Researcher: This site on a Pseudomonadota bacterium thioesterase combines strand backbone that can accept a hydrogen-bonding partner with greasy side chains on helices. How can a nanobody satisfy both?

The target is: MAQEPTPAPPRTRDRYNHWTTVSIRYCDQDPLGHINNVAMAAYLEQARVGLVYPLLKSKGGPNFEIVIARLVIDYLNELHFPGNVEIGTRIARLGNKSFTLHHAVFMAGEEVCAATSEVTSVFFDVVKRESVMPTFALRAALEEFMQQQPA

The starting binder is: QVQLVESVGGLVQPGDSLRLSCAASGPGASQYIMAWFRQVPGKEREFVSHINLLGVADYADSVEGRFTISRDSAKRTVYLQMNTLAPEDTAAYYCAATRFWTEEMRDKSTWTSWGQGTLVTVSS

Predicted complex (target, then binder):
């Protein structure tokens, strides 16, 4: 059977159960007053860190890292300074040695999706320099989180 | 809006253990990040522990190794197992909750819902 494509990241709040908020900085604006694309990527990084970093510190094994293999951002609508962004995160796919996150970005209090992202990460052994399976504890935590997320 | 109700605390001796619970109710209660804070009279409310939606815990240095935060399978009740209690652990303990992870999870301003608190006294 050919590998099925991953569905596109959902664009509505009700599809996400892990949320991160980040304050927009004045310096995140470009000279025309738009929030620049690098700032958007930084907000998405913060959301990914909020999920991944606690897992790595708590349930990772020795010499274990989570590294990004692929990052896709779709820019859909503008963000505005001042204000906060709210980023929803869900697990789109959990493989044997990799997983894919979906994100959606909103201004606080707004339902219009400003951006979506798809991030594929690999469980990695930094000494052997190869992908590895996660620990049982790490995989169990990801599976439990997936069971709780909206369909 | 989530509502938080802590269990009754207690009066214990140094070295004893005590388990606190906090029941969360309301729409989406199982989707909140949960925490414990404590407050000694005359001092600011301080971080004790939090647990995220993946079951990963963080602890203040002063309680690490002695206290354990956990959550039931339905994600509606959070627990704080307090072992090797000392007089310095005497405080009002507060349950807290938020929908949003931030880089400042140990800061009390991150938490949007609070219980009324429960008193734990460790005799001196």
């Amino acid at each position: 059977m050919a590998q099925e494509p991953t569905p596109a990241p959902p664009r509505t709040r009700d599809r996400y159960n892990h949320w991160t908020t980040v304050s927009i900085r004045y310096c995140d604006q470009d000279p025309l007053g738009h929030i620049n694309n690098v700032a958007m990527a930084a907000y998405l990084e913060q959301a990914r860190v909020g999920l991944v970093y606690p897992l790595l510190k708590s349930k990772g094994g020795p010499n274990f890292e989570i590294v990004i293999a692929r990052l896709v951002i779709d820019y859909l609508n503008e963000l505005h300074f001042p204000g906060n962004v709210e980023i929803g995160t869900r697990i789109a796919r959990l493989g044997n040695k990799s997983f894919t996150l979906h994100h959606a970005v909103f201004m606080a209090g707004e339902e219009v999706c400003a951006a979506t992202s798809e991030v594929t990460s690999v469980f990695f052994d930094v000494v052997k320099r190869e992908s590895v399976m996660p620990t049982f504890a790490l995989r169990a935590a990801l599976e439990e989180f997936m069971q709780q997320q909206p369909a | 809006q989530v509502q938080l109700v802590e269990s009754v605390g207690g009066l214990v001796q140094p070295g004893d253990s005590l388990r606190l619970s906090c029941a969360a109710s309301g729409p989406g209660a199982s989707q909140y990040i949960m925490a414990w804070f404590r407050q000694v009279p005359g001092k600011e409310r301080e971080f004790v522990s939090h647990i995220n939606l993946l079951g990963v815990a963080d602890y203040a240095d002063s309680v690490e190794g002695r206290f354990t935060i956990s959550r039931d399978s339905a994600k509606r009740t959070v627990y704080l197992q307090m072992n090797t209690l000392a007089p310095e652990d005497t405080a009002a303990y507060y349950c807290a909750a938020t929908r949003f992870w931030t880089e400042e999870m140990r800061d009390k301003s991150t938490w949007t819902s609070w219980g009324q608190g429960t008193l734990v006294t460790v005799s001196s």

Modeller: All structures and binding effects here are computed estimates, untested by experiment. Numbering is sequential along each chain, not an antibody scheme, and residues are the binder's unless marked as the target's.

Researcher: What comes of changing Leu54 to Ala, Phe100 to Met and Thr102 to Ile?

Modeller: In CDR2, Leu54 rests against target Leu51, Leu55 and Phe145. In CDR3, Phe100 covers target Trp19, Thr20, Thr21 and Glu86, while Thr102 grazes target Thr21. The step is predicted to be severely damaging. No reliable pose emerges, perhaps because both loops lose hydrophobic packing.

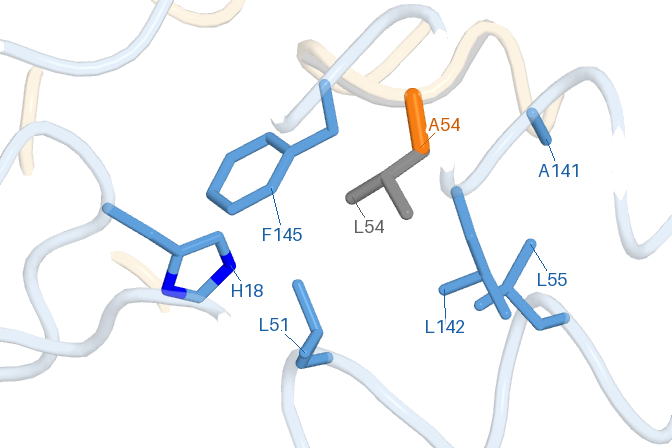
Leu54 to Ala is overlaid on the earlier pose, old side chain gray and new orange, with target Leu51, Leu55 and Phe145 blue. Throughout, dashed lines are the polar contacts of just the one model drawn; some don't hold up in repeat predictions, and the text doesn't count them.

Researcher: And Gln31 to Leu with Thr110 to Ser?

Modeller: Gln31 in CDR1 brushes target Asn17 and Gln148; Thr110 in CDR3 has no lasting contact. Together the edits are predicted to impair binding greatly. The placement becomes uncertain, which such marginal contacts don't explain.

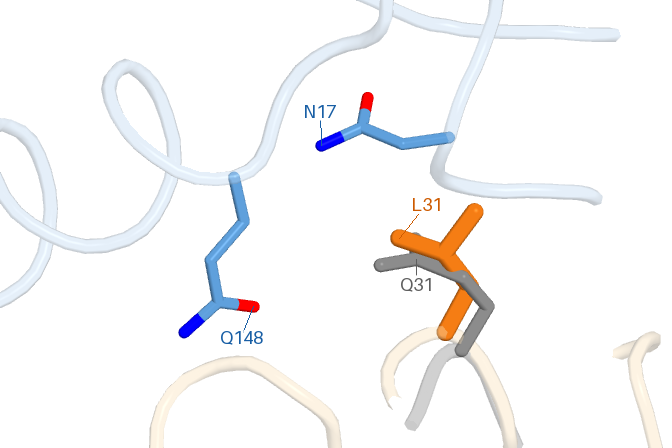
Gln31 to Leu appears beside target Asn17 and Gln148.

Researcher: Gln31 to His with Glu103 to Gln?

Modeller: Gln31 is peripheral, while Glu103 in CDR3 hydrogen-bonds to target Gln46. The predicted effect is deleterious. No pose is trustworthy; removing the charge might weaken that bond.

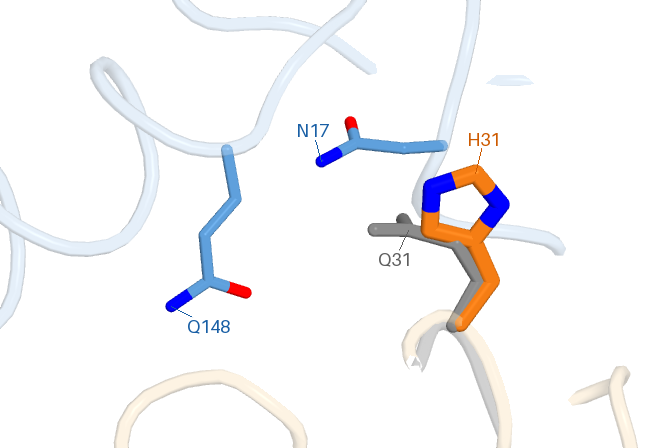
Gln31 to His is overlaid near target Asn17 and Gln148.

Researcher: What about Leu54 to Phe, Phe100 to His and Thr102 to Ser?

Modeller: Leu54 meets the target's helices, the others its strand. Binding is predicted to be sharply impaired. The geometry is unresolved, but phenylalanine could crowd the helices, and histidine is more polar than the ring it replaces.

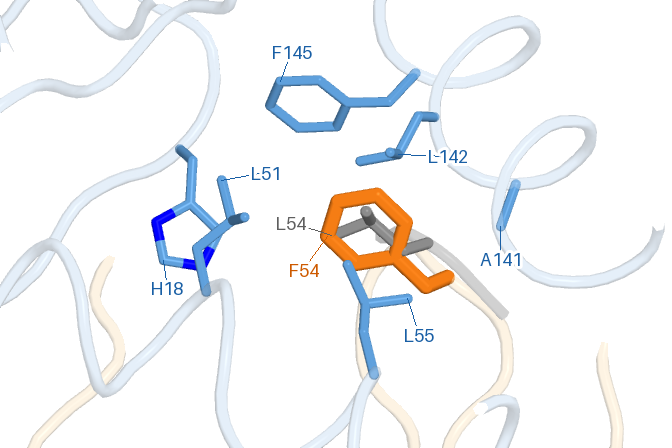
Leu54 to Phe faces target Leu51, Leu55 and Phe145.

Researcher: Leu54 to Val, Val56 to Phe and Phe100 to Ile?

Modeller: Alongside the packing by Leu54 and Phe100, CDR2's Val56 touches target Pro54, Leu55 and Ser58. This is predicted to be highly deleterious. No convincing complex forms, suggesting that hydrophobicity needs a matching shape.

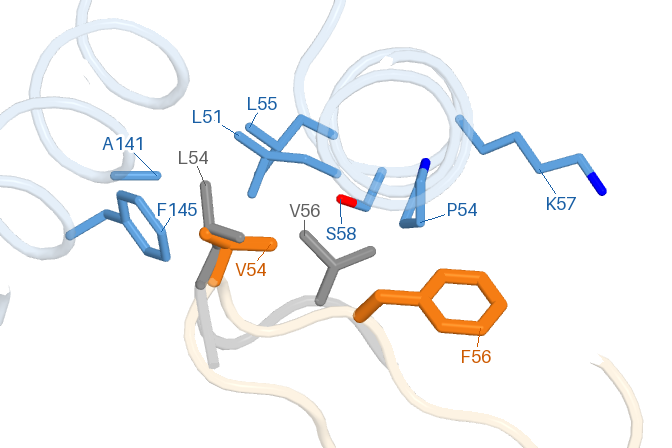
Leu54 to Val and Val56 to Phe appear with target Pro54, Leu55 and Phe145.

Researcher: How about Asn52 to Trp, Val56 to Phe and Arg99 to Leu?

Modeller: CDR2's Asn52 skims target Pro54, where Val56 packs, and CDR3's Arg99 skims target Tyr16, Asn17 and Trp19. The combination is predicted to be very damaging. It yields no dependable pose, possibly because the added rings crowd the helix.

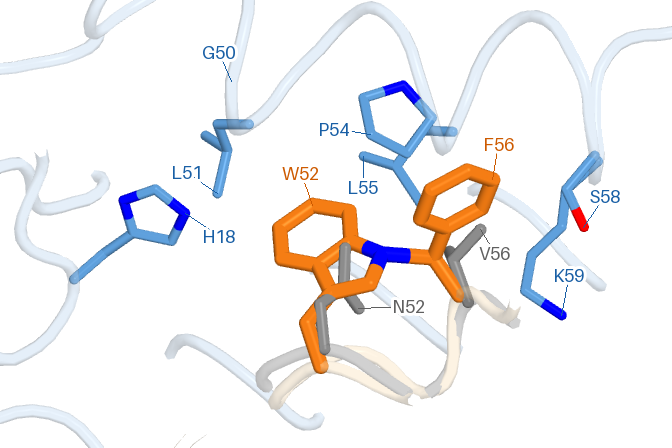
Val56 to Phe and Asn52 to Trp are overlaid near target Pro54 and Ser58.

Researcher: Asn52 to His, Leu54 to Ala and Phe100 to Leu?

Modeller: Asn52 and Leu54 face the helical patch, Phe100 the strand. The prediction is a large impairment of binding. The pose is undetermined; smaller side chains at 54 and 100 may leave gaps.

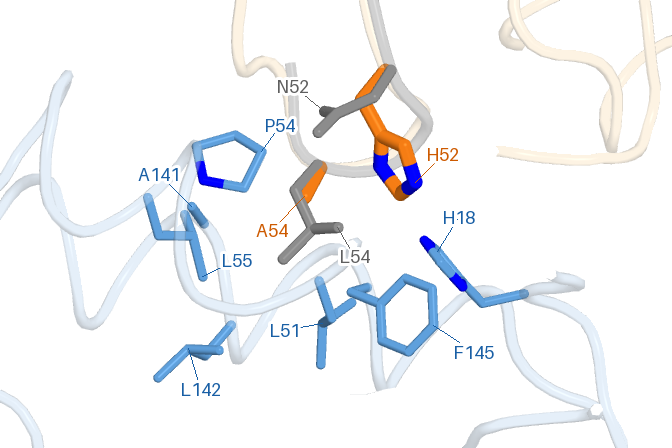
Leu54 to Ala and Asn52 to His are overlaid near target Leu51 and Pro54.

Researcher: And Asn52 to Tyr with Leu54 to Ile?

Modeller: Asn52 borders target Pro54, and Leu54 nestles against the target's leucines. The pair is predicted to be damaging. No clear arrangement results; isoleucine's branching near the backbone may fit poorly, though tyrosine could contribute.

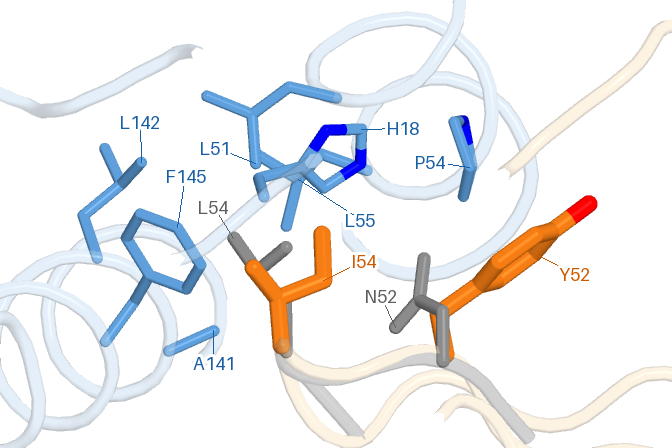
Leu54 to Ile and Asn52 to Tyr appear with target Leu51, Pro54 and Leu55.

Researcher: Phe100 to Tyr with Thr102 to Tyr?

Modeller: Both original residues reach target Thr21, Thr102 only lightly. This step is predicted to be strongly deleterious. With no credible pose, crowding along the strand is only a guess.

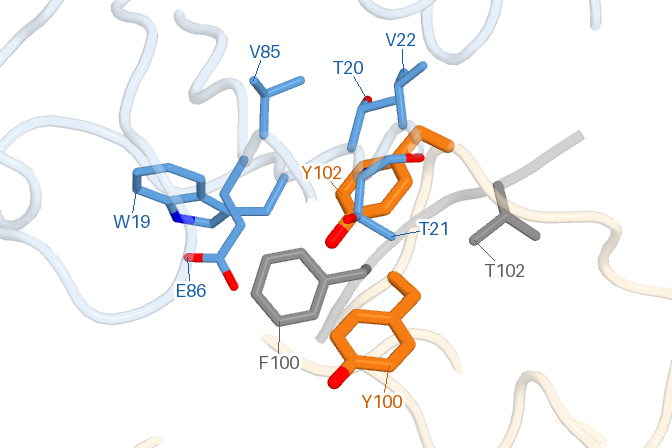
Thr102 to Tyr and Phe100 to Tyr are overlaid near target Trp19, Thr21 and Glu86.

Researcher: What follows from Asn52 to Gln and Leu54 to Asn?

Modeller: Asn52 flanks the hydrophobic patch that Leu54 occupies. These edits are predicted to impair binding severely. The binder finds no definite position, plausibly because burying an amide among leucines is costly.

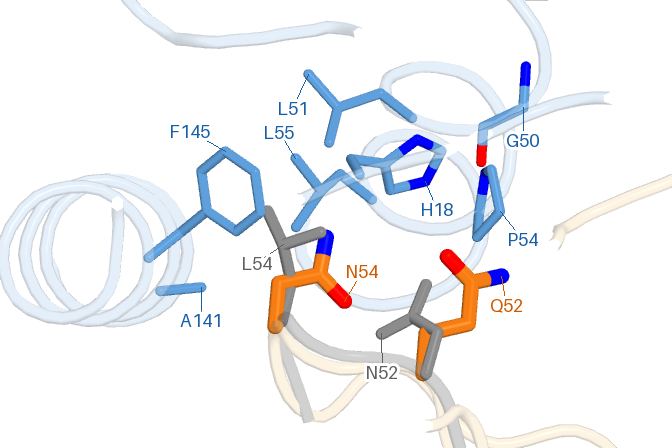
Leu54 to Asn and Asn52 to Gln are overlaid near target Leu51, Pro54 and Leu55.

Researcher: Leu53 to Tyr with Leu54 to Asn?

Modeller: Both CDR2 leucines lean on target Phe145. Replacing them is predicted to be heavily damaging. The complex is again ill defined, consistent with this patch preferring nonpolar partners.

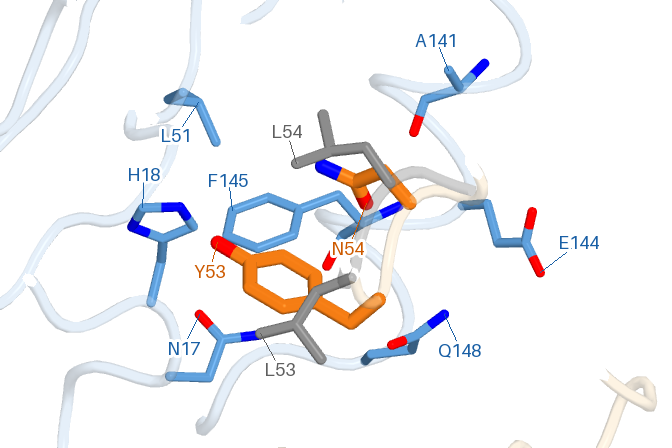
Leu54 to Asn and Leu53 to Tyr are overlaid near target His18 and Phe145.

Researcher: And Gln31 to Leu with Glu104 to Asn?

Modeller: Gln31 brushes target Asn17 and Gln148; CDR3's Glu104 has no persistent partner. The step is predicted to be beneficial, and this design replaces the start as the current lead. Contacts stay the same and don't explain the gain. Leu31 also features in a damaging pair, with Ser110, so the accompanying edit probably matters.

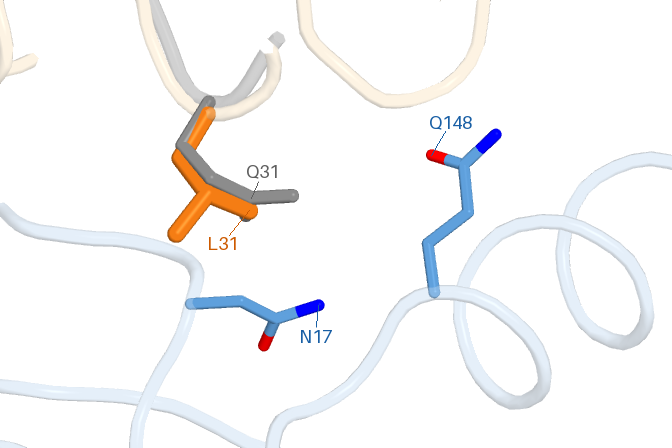
Gln31 to Leu is shown with target Asn17 and Gln148.

Researcher: From there, Ser109 to Arg and Trp111 to Tyr?

Modeller: Neither CDR3 residue steadily touches the target. The edits are predicted to be deleterious and are dropped. Their replacements make no steady contact either, so any cause, such as altered loop shape, is presumably indirect.

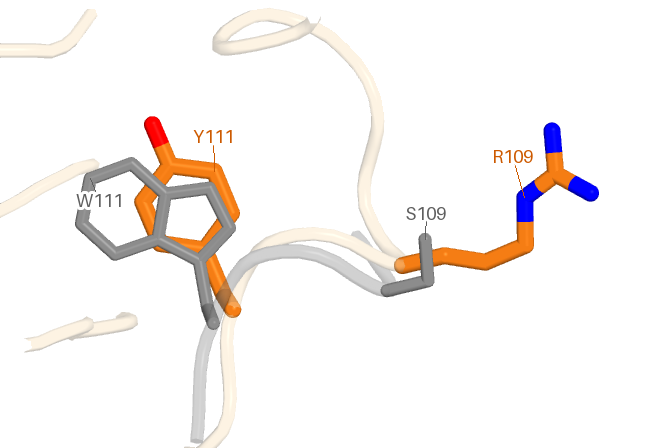
Ser109 to Arg and Trp111 to Tyr appear with no target residue nearby.

Researcher: Leu31 to Met, Val56 to Pro and Trp101 to Leu?

Modeller: Leu31 sits at the rim and Val56 on a target helix. CDR3's Trp101 forms backbone-to-backbone hydrogen bonds with target Trp19 and Thr21, and contacts target Thr20, Gln46 and Gly50. Predicted binding is greatly impaired. No firm pose remains; proline may distort CDR2, or leucine may support the backbone pairing poorly.

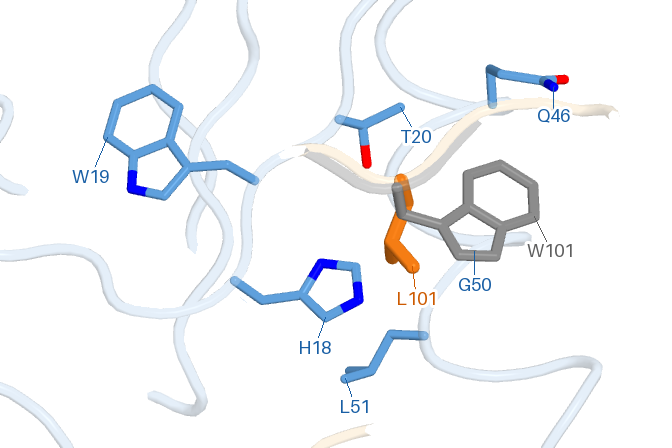
Trp101 to Leu is overlaid near target Trp19, Thr20 and Gln46.

Researcher: What about Asn52 to Tyr with Leu53 to Phe?

Modeller: Asn52 just reaches target Pro54, and Leu53 meets target Phe145. This is predicted to be damaging relative to the current lead. Tyr52 hydrogen-bonds to target His18 and the backbone of target Gly50, and presses on target Pro54. Phe53 contacts target His18, Leu51 and Phe145. However, Leu54 loses target Leu51, so the new contacts may displace more valuable packing.

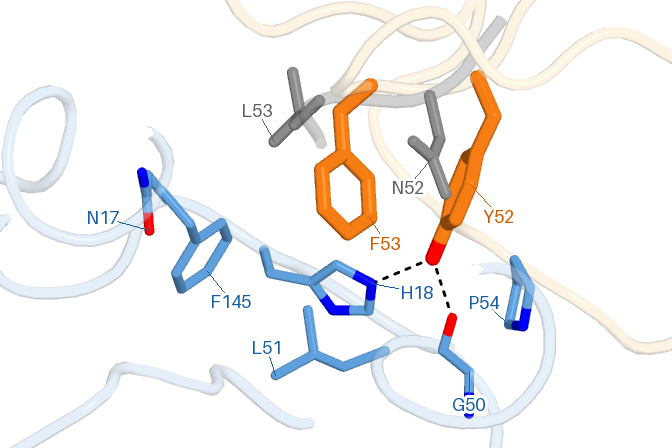
Leu53 to Phe and Asn52 to Tyr appear among target His18, Gly50, Pro54 and Phe145.

Researcher: Trp101 to Val, Glu103 to Phe and Trp111 to Tyr?

Modeller: Trp101 pairs with the strand, Glu103 now only grazes target Gln46, and Trp111 lacks steady contact. The step is predicted to be highly advantageous, giving the new current lead. Val101 keeps the backbone bonds and packs against target His18 and Thr20. Phe103 only brushes target Gln46, and Tyr111 gains no partner. Leu31 settles onto target Asn17, while Leu53 leaves target Phe145. Valine's preference for extended backbone may steady the pairing, but no edit can be credited alone.

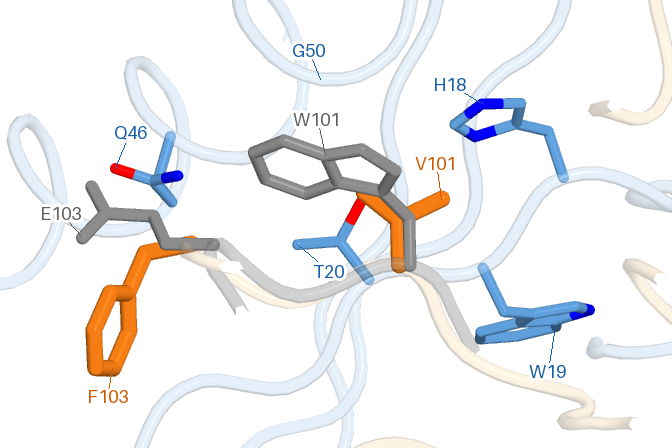
Trp101 to Val and Glu103 to Phe appear with target His18, Thr20 and Gln46.

Researcher: And Leu53 to Glu, Arg99 to Val and Thr102 to Asn?

Modeller: Leu53 now rests on target His18, Arg99 hydrogen-bonds to the backbone of target Asn17, and Thr102 skims target Thr21 and Gln46. The predicted result is severely deleterious. There is no reliable pose, perhaps because valine's side chain cannot make that bond and glutamate puts charge into a packed spot.

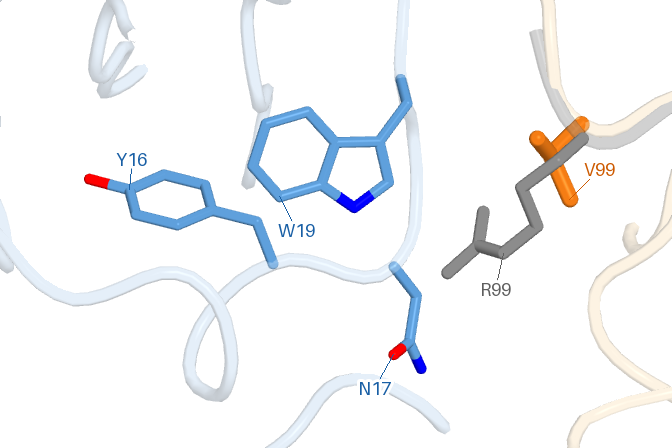
Arg99 to Val is overlaid near target Tyr16, Asn17 and Trp19.

Researcher: Leu53 to Ile, Leu54 to Phe and Phe100 to Gln?

Modeller: Leu53 contacts target His18, Leu54 the helical patch, and Phe100 target Trp19, Thr21 and Glu86. These edits are predicted to impair binding drastically. The placement is unresolved; reshaping CDR2 while removing the ring at 100 probably disturbs both surfaces.

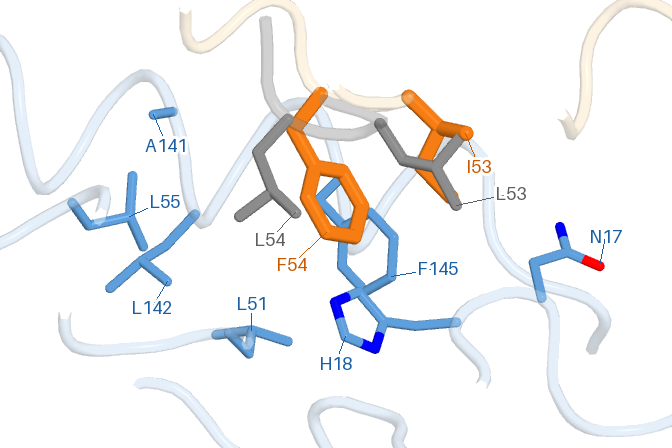
Leu54 to Phe and Leu53 to Ile are overlaid near target His18, Leu51 and Phe145.

Researcher: Which design is best overall?

Modeller: The one carrying Gln31 to Leu, Trp101 to Val, Glu103 to Phe, Glu104 to Asn and Trp111 to Tyr. It is predicted to bind far better than the start, with moderate confidence in its interface.

Its sequence is: QVQLVESVGGLVQPGDSLRLSCAASGPGASLYIMAWFRQVPGKEREFVSHINLLGVADYADSVEGRFTISRDSAKRTVYLQMNTLAPEDTAAYYCAATRFVTFNMRDKSTYTSWGQGTLVTVSS

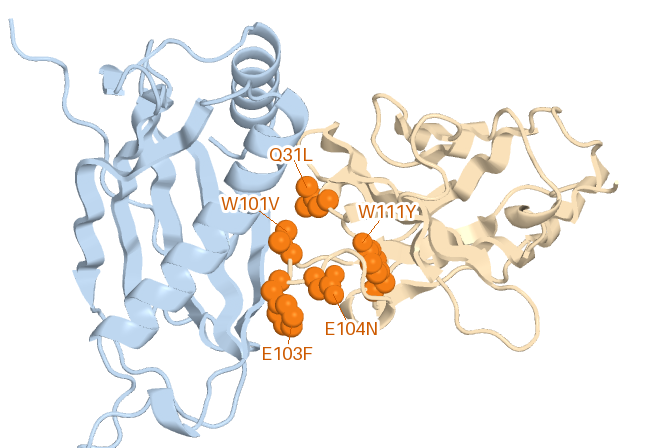
The final complex shows the target pale blue, the binder pale orange and the changed side chains as orange spheres.

Researcher: What does this target want from a binder?

Modeller: The predictions favor backbone pairing between position 101 and target Trp19 and Thr21, with compact valine there in the best combination and phenylalanine beside it at 100. They favor aliphatic CDR2 side chains: Leu53 against target His18, Leu54 against target Leu51, Leu55 and Phe145, and Val56 against target Pro54. At the rim, Leu31 adds packing, while Arg99 and framework Lys75 hydrogen-bond to target Asn17 and Gln148, respectively.

They disfavor replacing Leu54 or Phe100 and adding bulky rings to CDR2, even when contacts are gained. Because every step combines edits, these preferences for individual positions remain inferences.